Nanobody variants against a bacterial toxin

The target was a bacterial toxin, or possibly one domain of it, with this sequence: MEFEFDDAKSAANKIKHGISFDEAQAIWEDSAYLEIPAKTIDEPRNMIIGLIGNKHWSAVITYRDDRIRLISVRRSRIEEIELYESI

The binder was a nanobody (VHH), which started as: EVQLVESGGGLVQPGGSLTLSCAASGSDITNYFMAWYRQAPGKKRELVAGIIGHGRAQYMDSVKGRFTISRDNAKNSVYLQMNSLRAEDTAVYYCAAIVVYFDYYLELYWGQGTLVTVSS

Co-folded model of the target and the binder:
Amino acid sequence: MEFEFDDAKSAANKIKHGISFDEAQAIWEDSAYLEIPAKTIDEPRNMIIGLIGNKHWSAVITYRDDRIRLISVRRSRIEEIELYESI
Amino acid sequence: EVQLVESGGGLVQPGGSLTLSCAASGSDITNYFMAWYRQAPGKKRELVAGIIGHGRAQYMDSVKGRFTISRDNAKNSVYLQMNSLRAEDTAVYYCAAIVVYFDYYLELYWGQGTLVTVSS
Repeated sequence: MEFEFDDAKSAANKIKHGISFDEAQAIWEDSAYLEIPAKTIDEPRNMIIGLIGNKHWSAVITYRDDRIRLISVRRSRIEEIELYESI
Repeated sequence: EVQLVESGGGLVQPGGSLTLSCAASGSDITNYFMAWYRQAPGKKRELVAGIIGHGRAQYMDSVKGRFTISRDNAKNSVYLQMNSLRAEDTAVYYCAAIVVYFDYYLELYWGQGTLVTVSS
């Protein structure tokens, strides 16, 4: 699994949301992560919902060839957590 | 907006198999996280299996190795192959289509459900 991202956006994401795009790659280590398509006008995007430790994170991504491009990452909202934990 | 119609439910003995089908119309299933949920009497609806347009499937722990979710994009349909059925699998099974609206608003569309009964 190969990742890419804009370094300046990753640094801004760390300041704003408390996580860099390097750190956010750990979401994909959660074997139970969810991937939900997002409606977009331009390039297709998906939301990844998963755990790092005991915290839920939601990442917006797009696919570039065989790479995953991270666009933004934030703590999951309540309804995203509820979907993830639909048990 | 998508409309979902489930079929394939029925009565089956423990250890048996069933295939559930979900026919979608009104929208392309590749635009959604397609999922099967189930609800047993007196219990909350729970996610059983899900699949996205790129084919990654996810399963609840109790069905891993026994159930397989699949999709046929040409038929705009999703399937749940259920093998080695147990009494605990008895439930109404619902097809669901899930999408993020402007990345922060989840929208869920449900079928009417199909009953699966696992009994001697």

The site on the toxin included a stretch of strand and loop from Ser31 to Ile41, other strand residues such as Met47, Ile49 and Tyr63, and a helix bearing Glu79, Glu80, Leu83 and Ser86. Numbering here is sequential along each chain and follows no antibody scheme. All structures and binding effects were computed, not measured. Each variant was built on, and compared with, the best design so far, called the parent sequence.

Phe33Val, in CDR1, was predicted to be deleterious. The phenylalanine had rested against the toxin's Ile36, and the variant could not be placed reliably on the target. Valine is also hydrophobic, but it may be too short to cover that side chain.

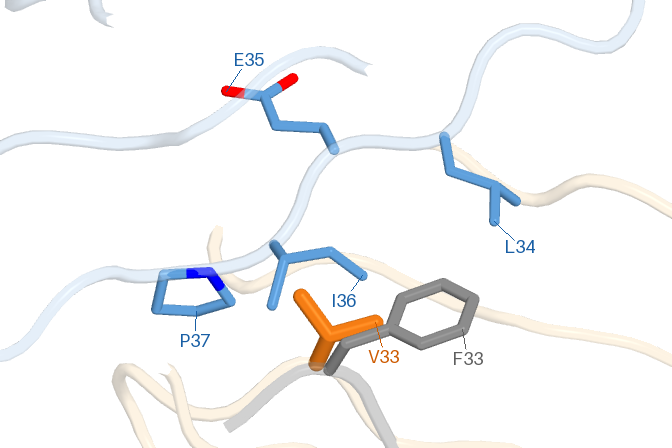
Phe33Val laid onto the parent's pose near toxin residues Leu34 to Pro37, with the old side chain gray, the new one orange and the target's residues blue. Here and below, any dashes link polar atoms that lie close in one sampled model; the text goes by what most predictions agree on, which may be fewer bonds.

With Ile52Pro/Phe102Tyr, predicted binding was weaker. Ile52 in CDR2 had leaned on the target's Glu35, while Phe102 in CDR3 only grazed its Lys39. No dependable complex emerged. Proline could have distorted the CDR2 backbone, though its effect cannot be separated from that of the added hydroxyl.

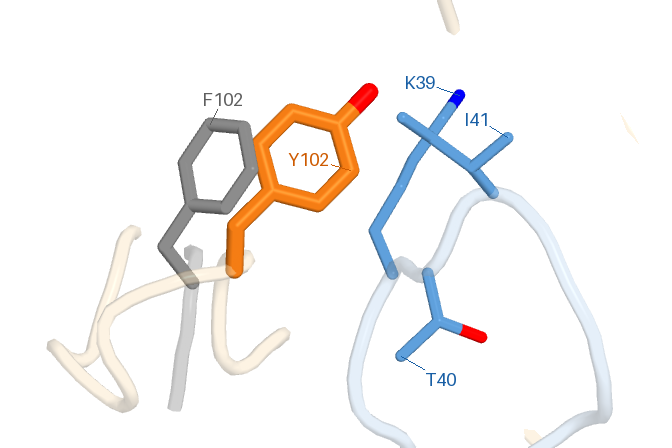
Phe102Tyr beside toxin Lys39, Thr40 and Ile41.

Tyr32Arg/Ile52Asp was expected to reduce affinity. The binder's Tyr32 had lightly touched toxin Pro37 and Lys39, and Ile52 had met Glu35. Both positions became charged, and charges are costly to bury without a partner, but the new binding mode was too uncertain to show whether that mattered.

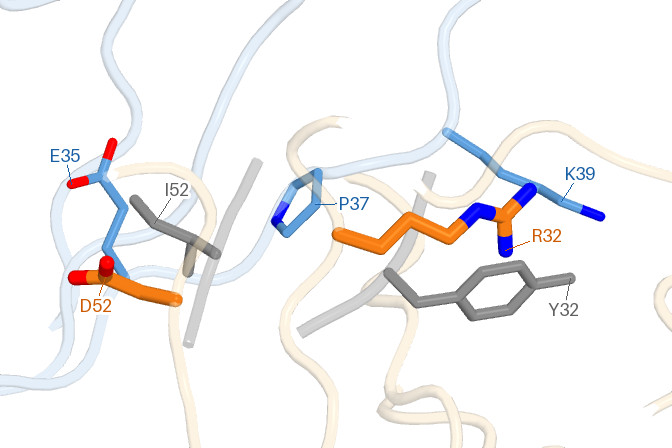
Tyr32Arg/Ile52Asp with toxin Glu35, Pro37 and Lys39.

Ile52Asn/Tyr101Trp was predicted to be neutral. Asparagine kept only a faint contact with toxin Glu35, while tryptophan lay against Lys39 as the CDR3 tyrosine had. Elsewhere, the binder's Phe33 reached toxin Leu34, its Gln58 reached Ile87, and its His54 hydrogen-bonded to Tyr63. These additions brought no net advantage, and the parent sequence stayed.

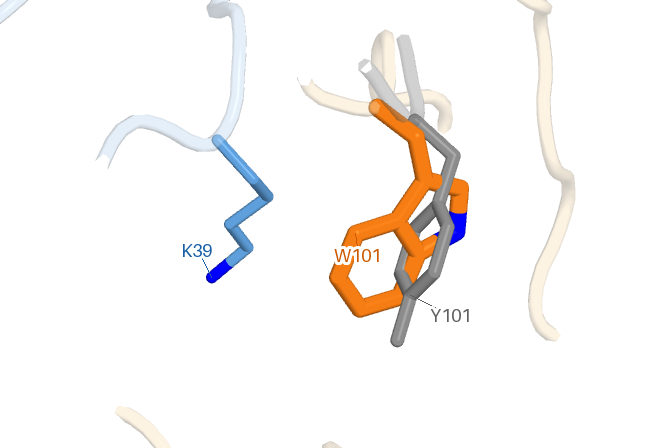
Tyr101Trp next to toxin Lys39.

Ile98Tyr/Leu106Ile gave a predicted loss. Both CDR3 residues had sat on the toxin's helix, Ile98 against Leu83 and Leu106 against Glu79, Glu80 and Leu83. A bulky ring at one position or a shifted branch at the other may have spoiled that fit, although there was no trustworthy structure to check.

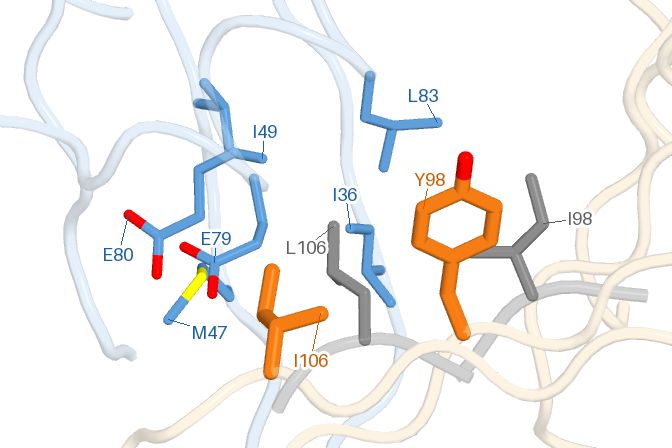
Ile98Tyr/Leu106Ile near toxin Ile36, Glu79, Glu80 and Leu83.

The His54Ser/Ile98Trp variant was predicted to bind more weakly. The binder's His54 had only brushed toxin Tyr63, Ile98 had contacted Leu83, and the new contacts could not be established. Together with the previous variant, this hints that position 98 has little room for an aromatic ring, but neither tested it alone.

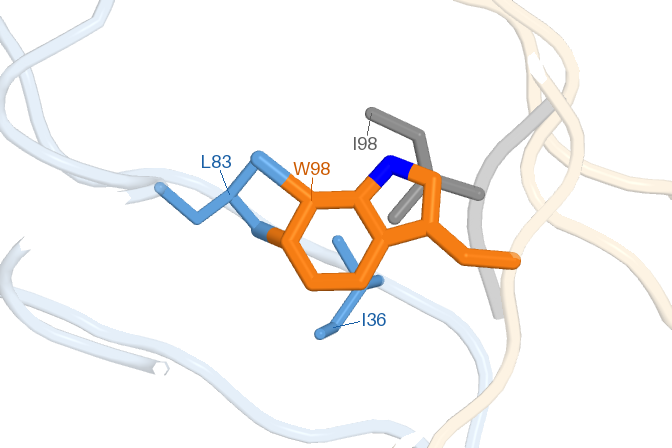
Ile98Trp with toxin Ile36 and Leu83.

For Tyr104Gly, the predicted effect was deleterious. This CDR3 tyrosine had made a backbone hydrogen bond to the target's Arg77, and the variant had no well-defined pose. Glycine can make the same bond, so the cause may have been a floppier loop or the missing ring.

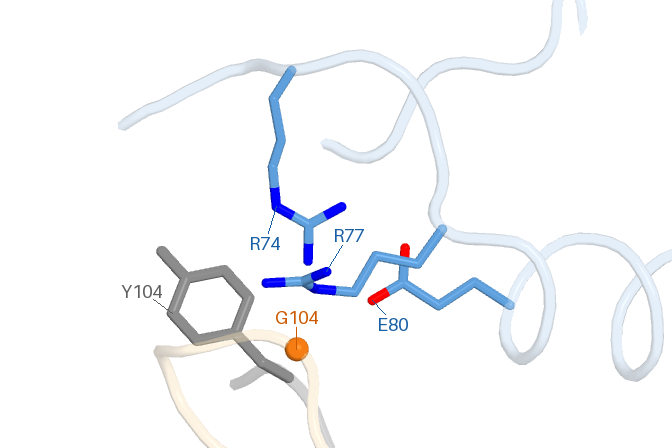
Tyr104Gly near toxin Arg74, Arg77 and Glu80.

Arg56Tyr/Val99Ser weakened predicted binding. Arg56 in CDR2 had both lain against toxin Tyr33 and hydrogen-bonded to its backbone, while Val99 in CDR3 had touched toxin Lys39. The variant's placement was unclear. Tyrosine may not reproduce arginine's flexible reach, and serine offers less nonpolar surface to a lysine's carbon chain.

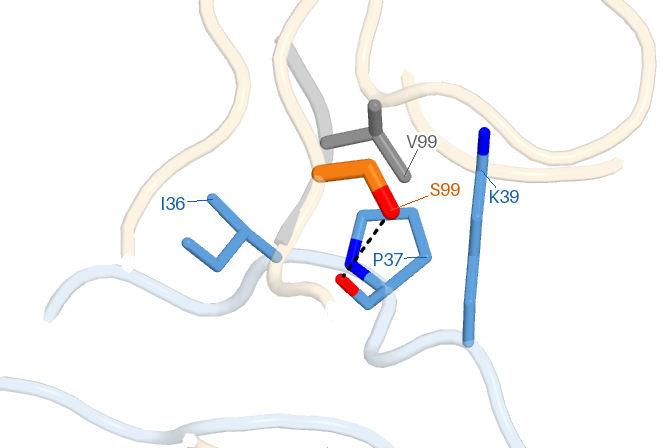
Val99Ser beside toxin Ile36, Pro37 and Lys39.

Asn31Val/Val100Leu was expected to lower affinity. The binder's Asn31 had scarcely reached toxin Pro37, but Val100 had nestled among toxin Ile36, Ala38 and Met47, pairing its backbone with those of Pro37 and Lys39. Valine favors such strand-like geometry more than leucine does. That is a possible explanation, though no reliable model of this double mutant was obtained.

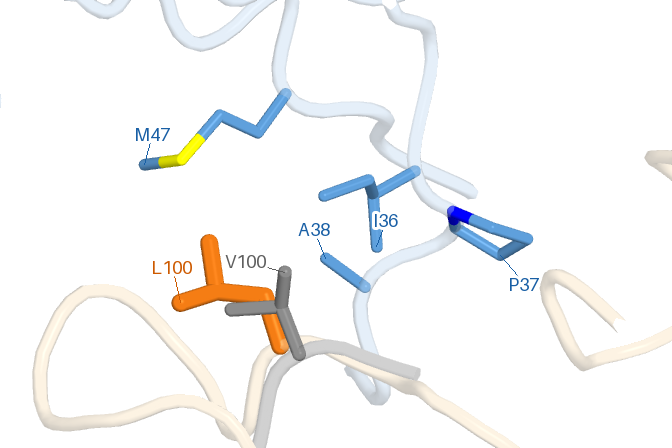
Val100Leu among toxin Ile36, Pro37, Ala38 and Met47.

Tyr32His/Arg56Glu came out as a predicted loss. Tyr32 had only marginal contacts with toxin Pro37 and Lys39, whereas Arg56 had bonded to the backbone of toxin Tyr33. A charged glutamate side chain cannot donate a hydrogen bond as arginine does, which may have contributed, but the variant's orientation remained unresolved.

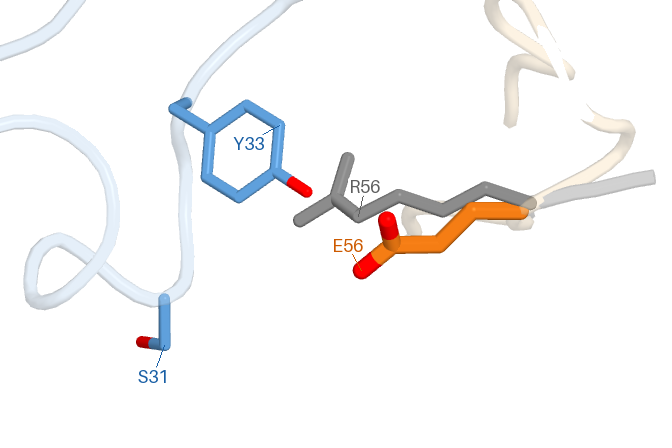
Arg56Glu laid onto the parent's pose beside toxin Ser31 and Tyr33.

Predicted binding for Arg56Glu/Val100Met was weaker. This pair removed the same arginine from toxin Tyr33 and replaced the compact valine at toxin Ile36, Ala38 and Met47 with a long, flexible chain. Either change could have been responsible, and no convincing complex was available to distinguish them.

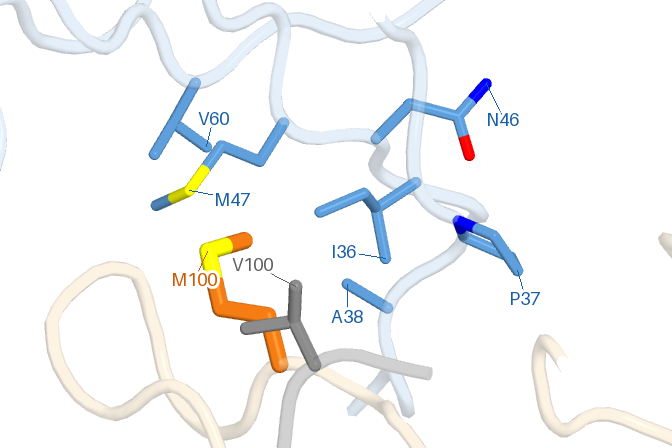
Val100Met near toxin Ile36, Ala38, Met47 and Val60.

Ile52Lys/Gln58Thr was predicted to be deleterious. Ile52 had contacted toxin Glu35, and Gln58 in CDR2 had hydrogen-bonded to the backbone of toxin Ala32. Lysine looks like a natural partner for glutamate, but the pose was too doubtful to support a salt bridge. Threonine may also have been too short to replace glutamine's bond.

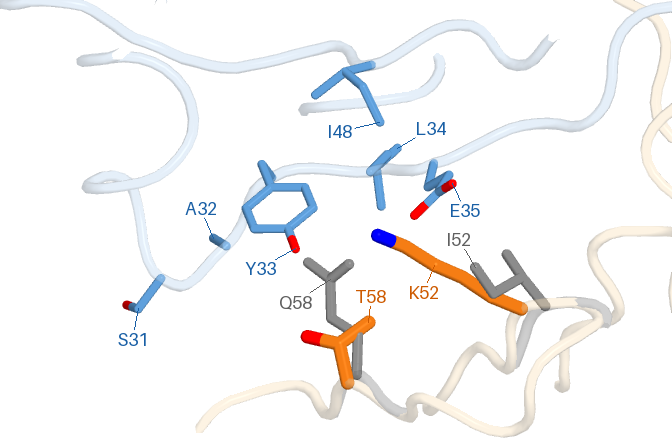
Ile52Lys/Gln58Thr laid onto the parent's pose near toxin Ala32, Tyr33 and Glu35.

Tyr101Gly produced a large predicted gain. The tyrosine had pressed against toxin Lys39, which glycine hardly touched, but new contacts appeared elsewhere: the binder's Val99 with toxin Ala38, Tyr105 with Arg77, and Gln58 with Ile87. Removing the ring, or allowing backbone angles that are easiest for glycine, probably let CDR3 settle more closely onto the target. That would also fit the lack of improvement in the earlier variant with tryptophan here. This design became the parent sequence.

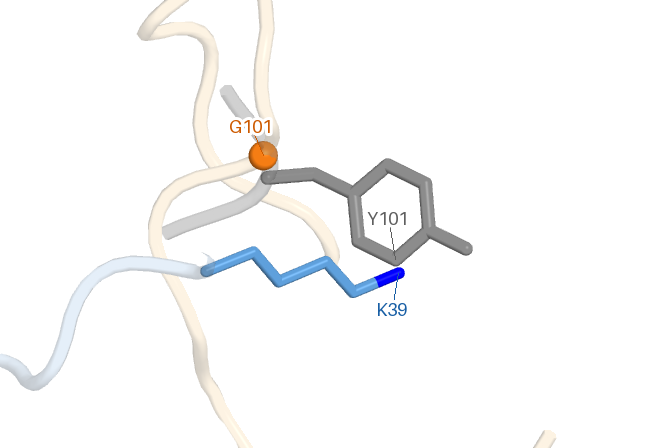
Tyr101Gly next to toxin Lys39.

Ile98Leu left predicted affinity about the same. Leucine met the target's Leu83 just as isoleucine had, suggesting that either branching pattern suits this spot when the size is conserved. The mutation was not carried forward.

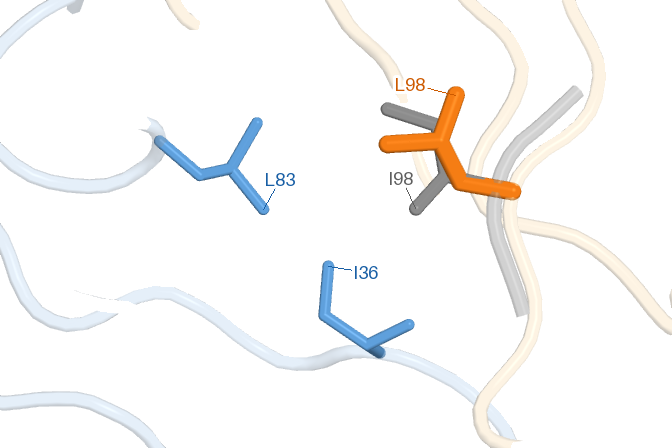
Ile98Leu with toxin Ile36 and Leu83.

Tyr105Arg/Leu106Phe was predicted to bind more tightly. Phenylalanine kept leucine's contacts with toxin Glu79, Glu80 and Leu83, reached across to Ile36, and added a backbone hydrogen bond to Glu79. Arginine lay against toxin Arg77 as tyrosine had, despite their like charges. The binder's Glu107 also met toxin Lys39, while Ile98 left Leu83 and Tyr104 lost a backbone hydrogen bond to Arg74. A ring bridging helix and strand is a plausible source of the gain, although neither mutation was tried alone. Both entered the parent sequence.

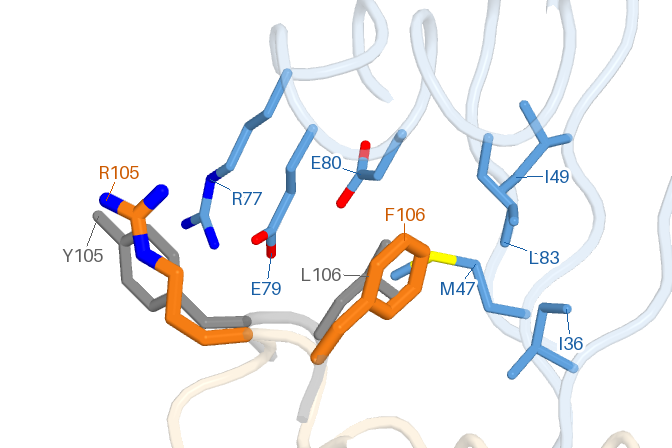
Tyr105Arg/Leu106Phe with toxin Ile36, Arg77, Glu79, Glu80 and Leu83.

Phe106Tyr was expected to reduce affinity. Tyrosine retained the ring's packing partners, added toxin Ile49, and hydrogen-bonded to Glu80, but the backbone bond to Glu79 was gone. The binder's Val100 also lost touch with toxin Met47, and Arg56 lost a bond to the backbone of Ser31. Accommodating the hydroxyl in partly nonpolar surroundings may have cost more than its new bond returned.

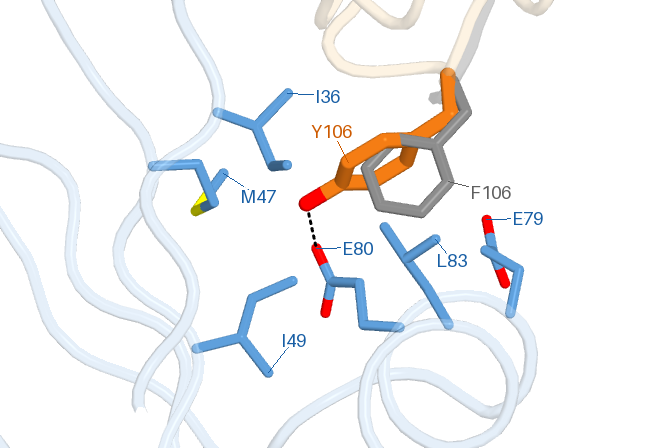
Phe106Tyr among toxin Ile36, Ile49, Glu79, Glu80 and Leu83.

Arg105Lys/Phe106Trp brought a large predicted loss. Where arginine had rested on toxin Arg77, lysine found no lasting partner. Tryptophan touched toxin Ile36, Ile49, Glu80 and Leu83 but gave up both packing and hydrogen bonding with Glu79. The binder's Val99 gained a contact with toxin Pro37. An oversized ring, the missing arginine, or both could explain the result.

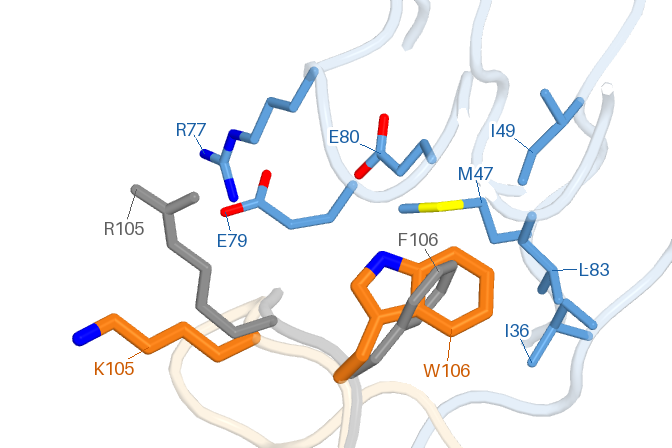
Arg105Lys/Phe106Trp near toxin Ile36, Ile49, Arg77, Glu80 and Leu83.

Ile52Asp/Leu108Thr was predicted to be beneficial. Aspartate replaced packing against toxin Glu35 with a nearby like charge, and binder position 108 had no steady contact before or after, so the direct contacts do not explain the gain. The binder's His54, however, now lay against toxin Tyr63 and hydrogen-bonded to it, perhaps reflecting a shift in CDR2. Ile52Asp had earlier been part of a predicted loss, with another partner and another parent, so it cannot take the credit alone. Both mutations were carried forward.

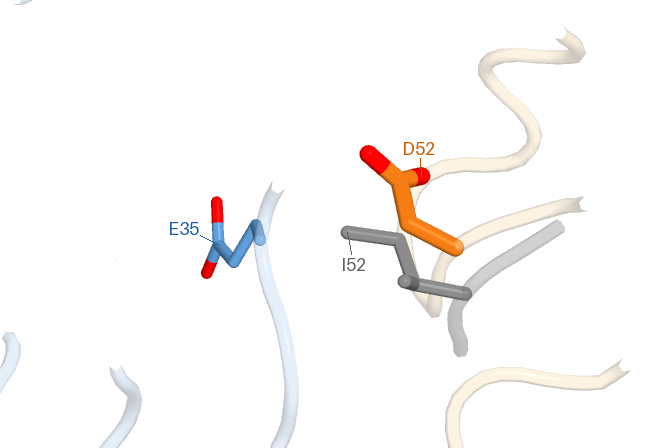
Ile52Asp beside toxin Glu35.

With Tyr32Trp/Phe106Pro, predicted binding was far weaker. Tryptophan made firmer contact with toxin Pro37 than tyrosine had. Proline still touched toxin Glu79 and Glu80 but lost Ile36, Leu83 and the backbone hydrogen bond, consistent with its lack of an aromatic ring and an amide hydrogen. The binder's Ile98 picked up toxin Ile36 and Leu83, and Tyr104 reached Met47, while Val99 lost Ala38. Proline seems the likelier cause, though it was not isolated.

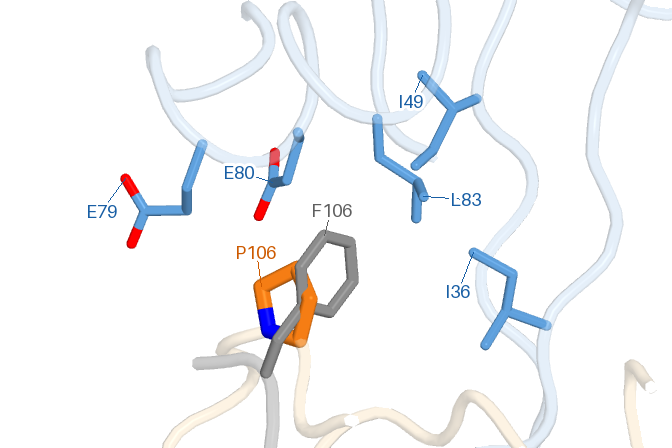
Phe106Pro with toxin Ile36, Glu79, Glu80 and Leu83.

The best design overall carried Ile52Asp/Tyr101Gly/Tyr105Arg/Leu106Phe/Leu108Thr. It was predicted to bind far more tightly than the starting nanobody, through a confidently modelled interface. Its sequence was: EVQLVESGGGLVQPGGSLTLSCAASGSDITNYFMAWYRQAPGKKRELVAGIDGHGRAQYMDSVKGRFTISRDNAKNSVYLQMNSLRAEDTAVYYCAAIVVGFDYRFETYWGQGTLVTVSS

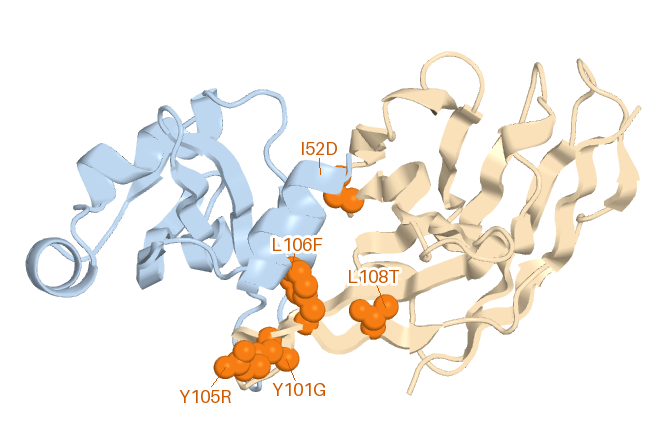
The final complex, with the toxin pale blue, the nanobody pale orange and the side chains that differ from the start as orange spheres.

For this target, the predictions favor a CDR3 that pairs with the toxin's backbone at Pro37 and Lys39 and covers the nonpolar surface nearby. The binder's Val100 did both, supported by Val99. Next to them, glycine was strongly preferred to tyrosine at 101. Phenylalanine was the favored residue at 106, spanning toxin Ile36 and the helix. Around this core, the binder's Phe102 covered toxin Lys39 to Ile41, Tyr104 met Val60, and Glu107 formed a salt bridge with Lys39.

Outside CDR3, the predictions favor an aromatic Phe33 over toxin Leu34 and Ile36, and hydrogen-bonding side chains in CDR2: His54 toward toxin Glu35 and Tyr63, and Arg56 and Gln58 toward the backbone around Tyr33. The framework's Leu47 added nonpolar contact with toxin Ser86 and Ile87.

The clearest changes to avoid are valine at binder position 33, glycine at 104 and tyrosine at 106. Paired mutations also argue, less directly, against aromatic rings at 98, longer chains at 100, tryptophan or proline at 106, and replacing Arg56. Charge matching alone was a poor guide, since the best design placed both Asp52 and Arg105 near like charges on the toxin.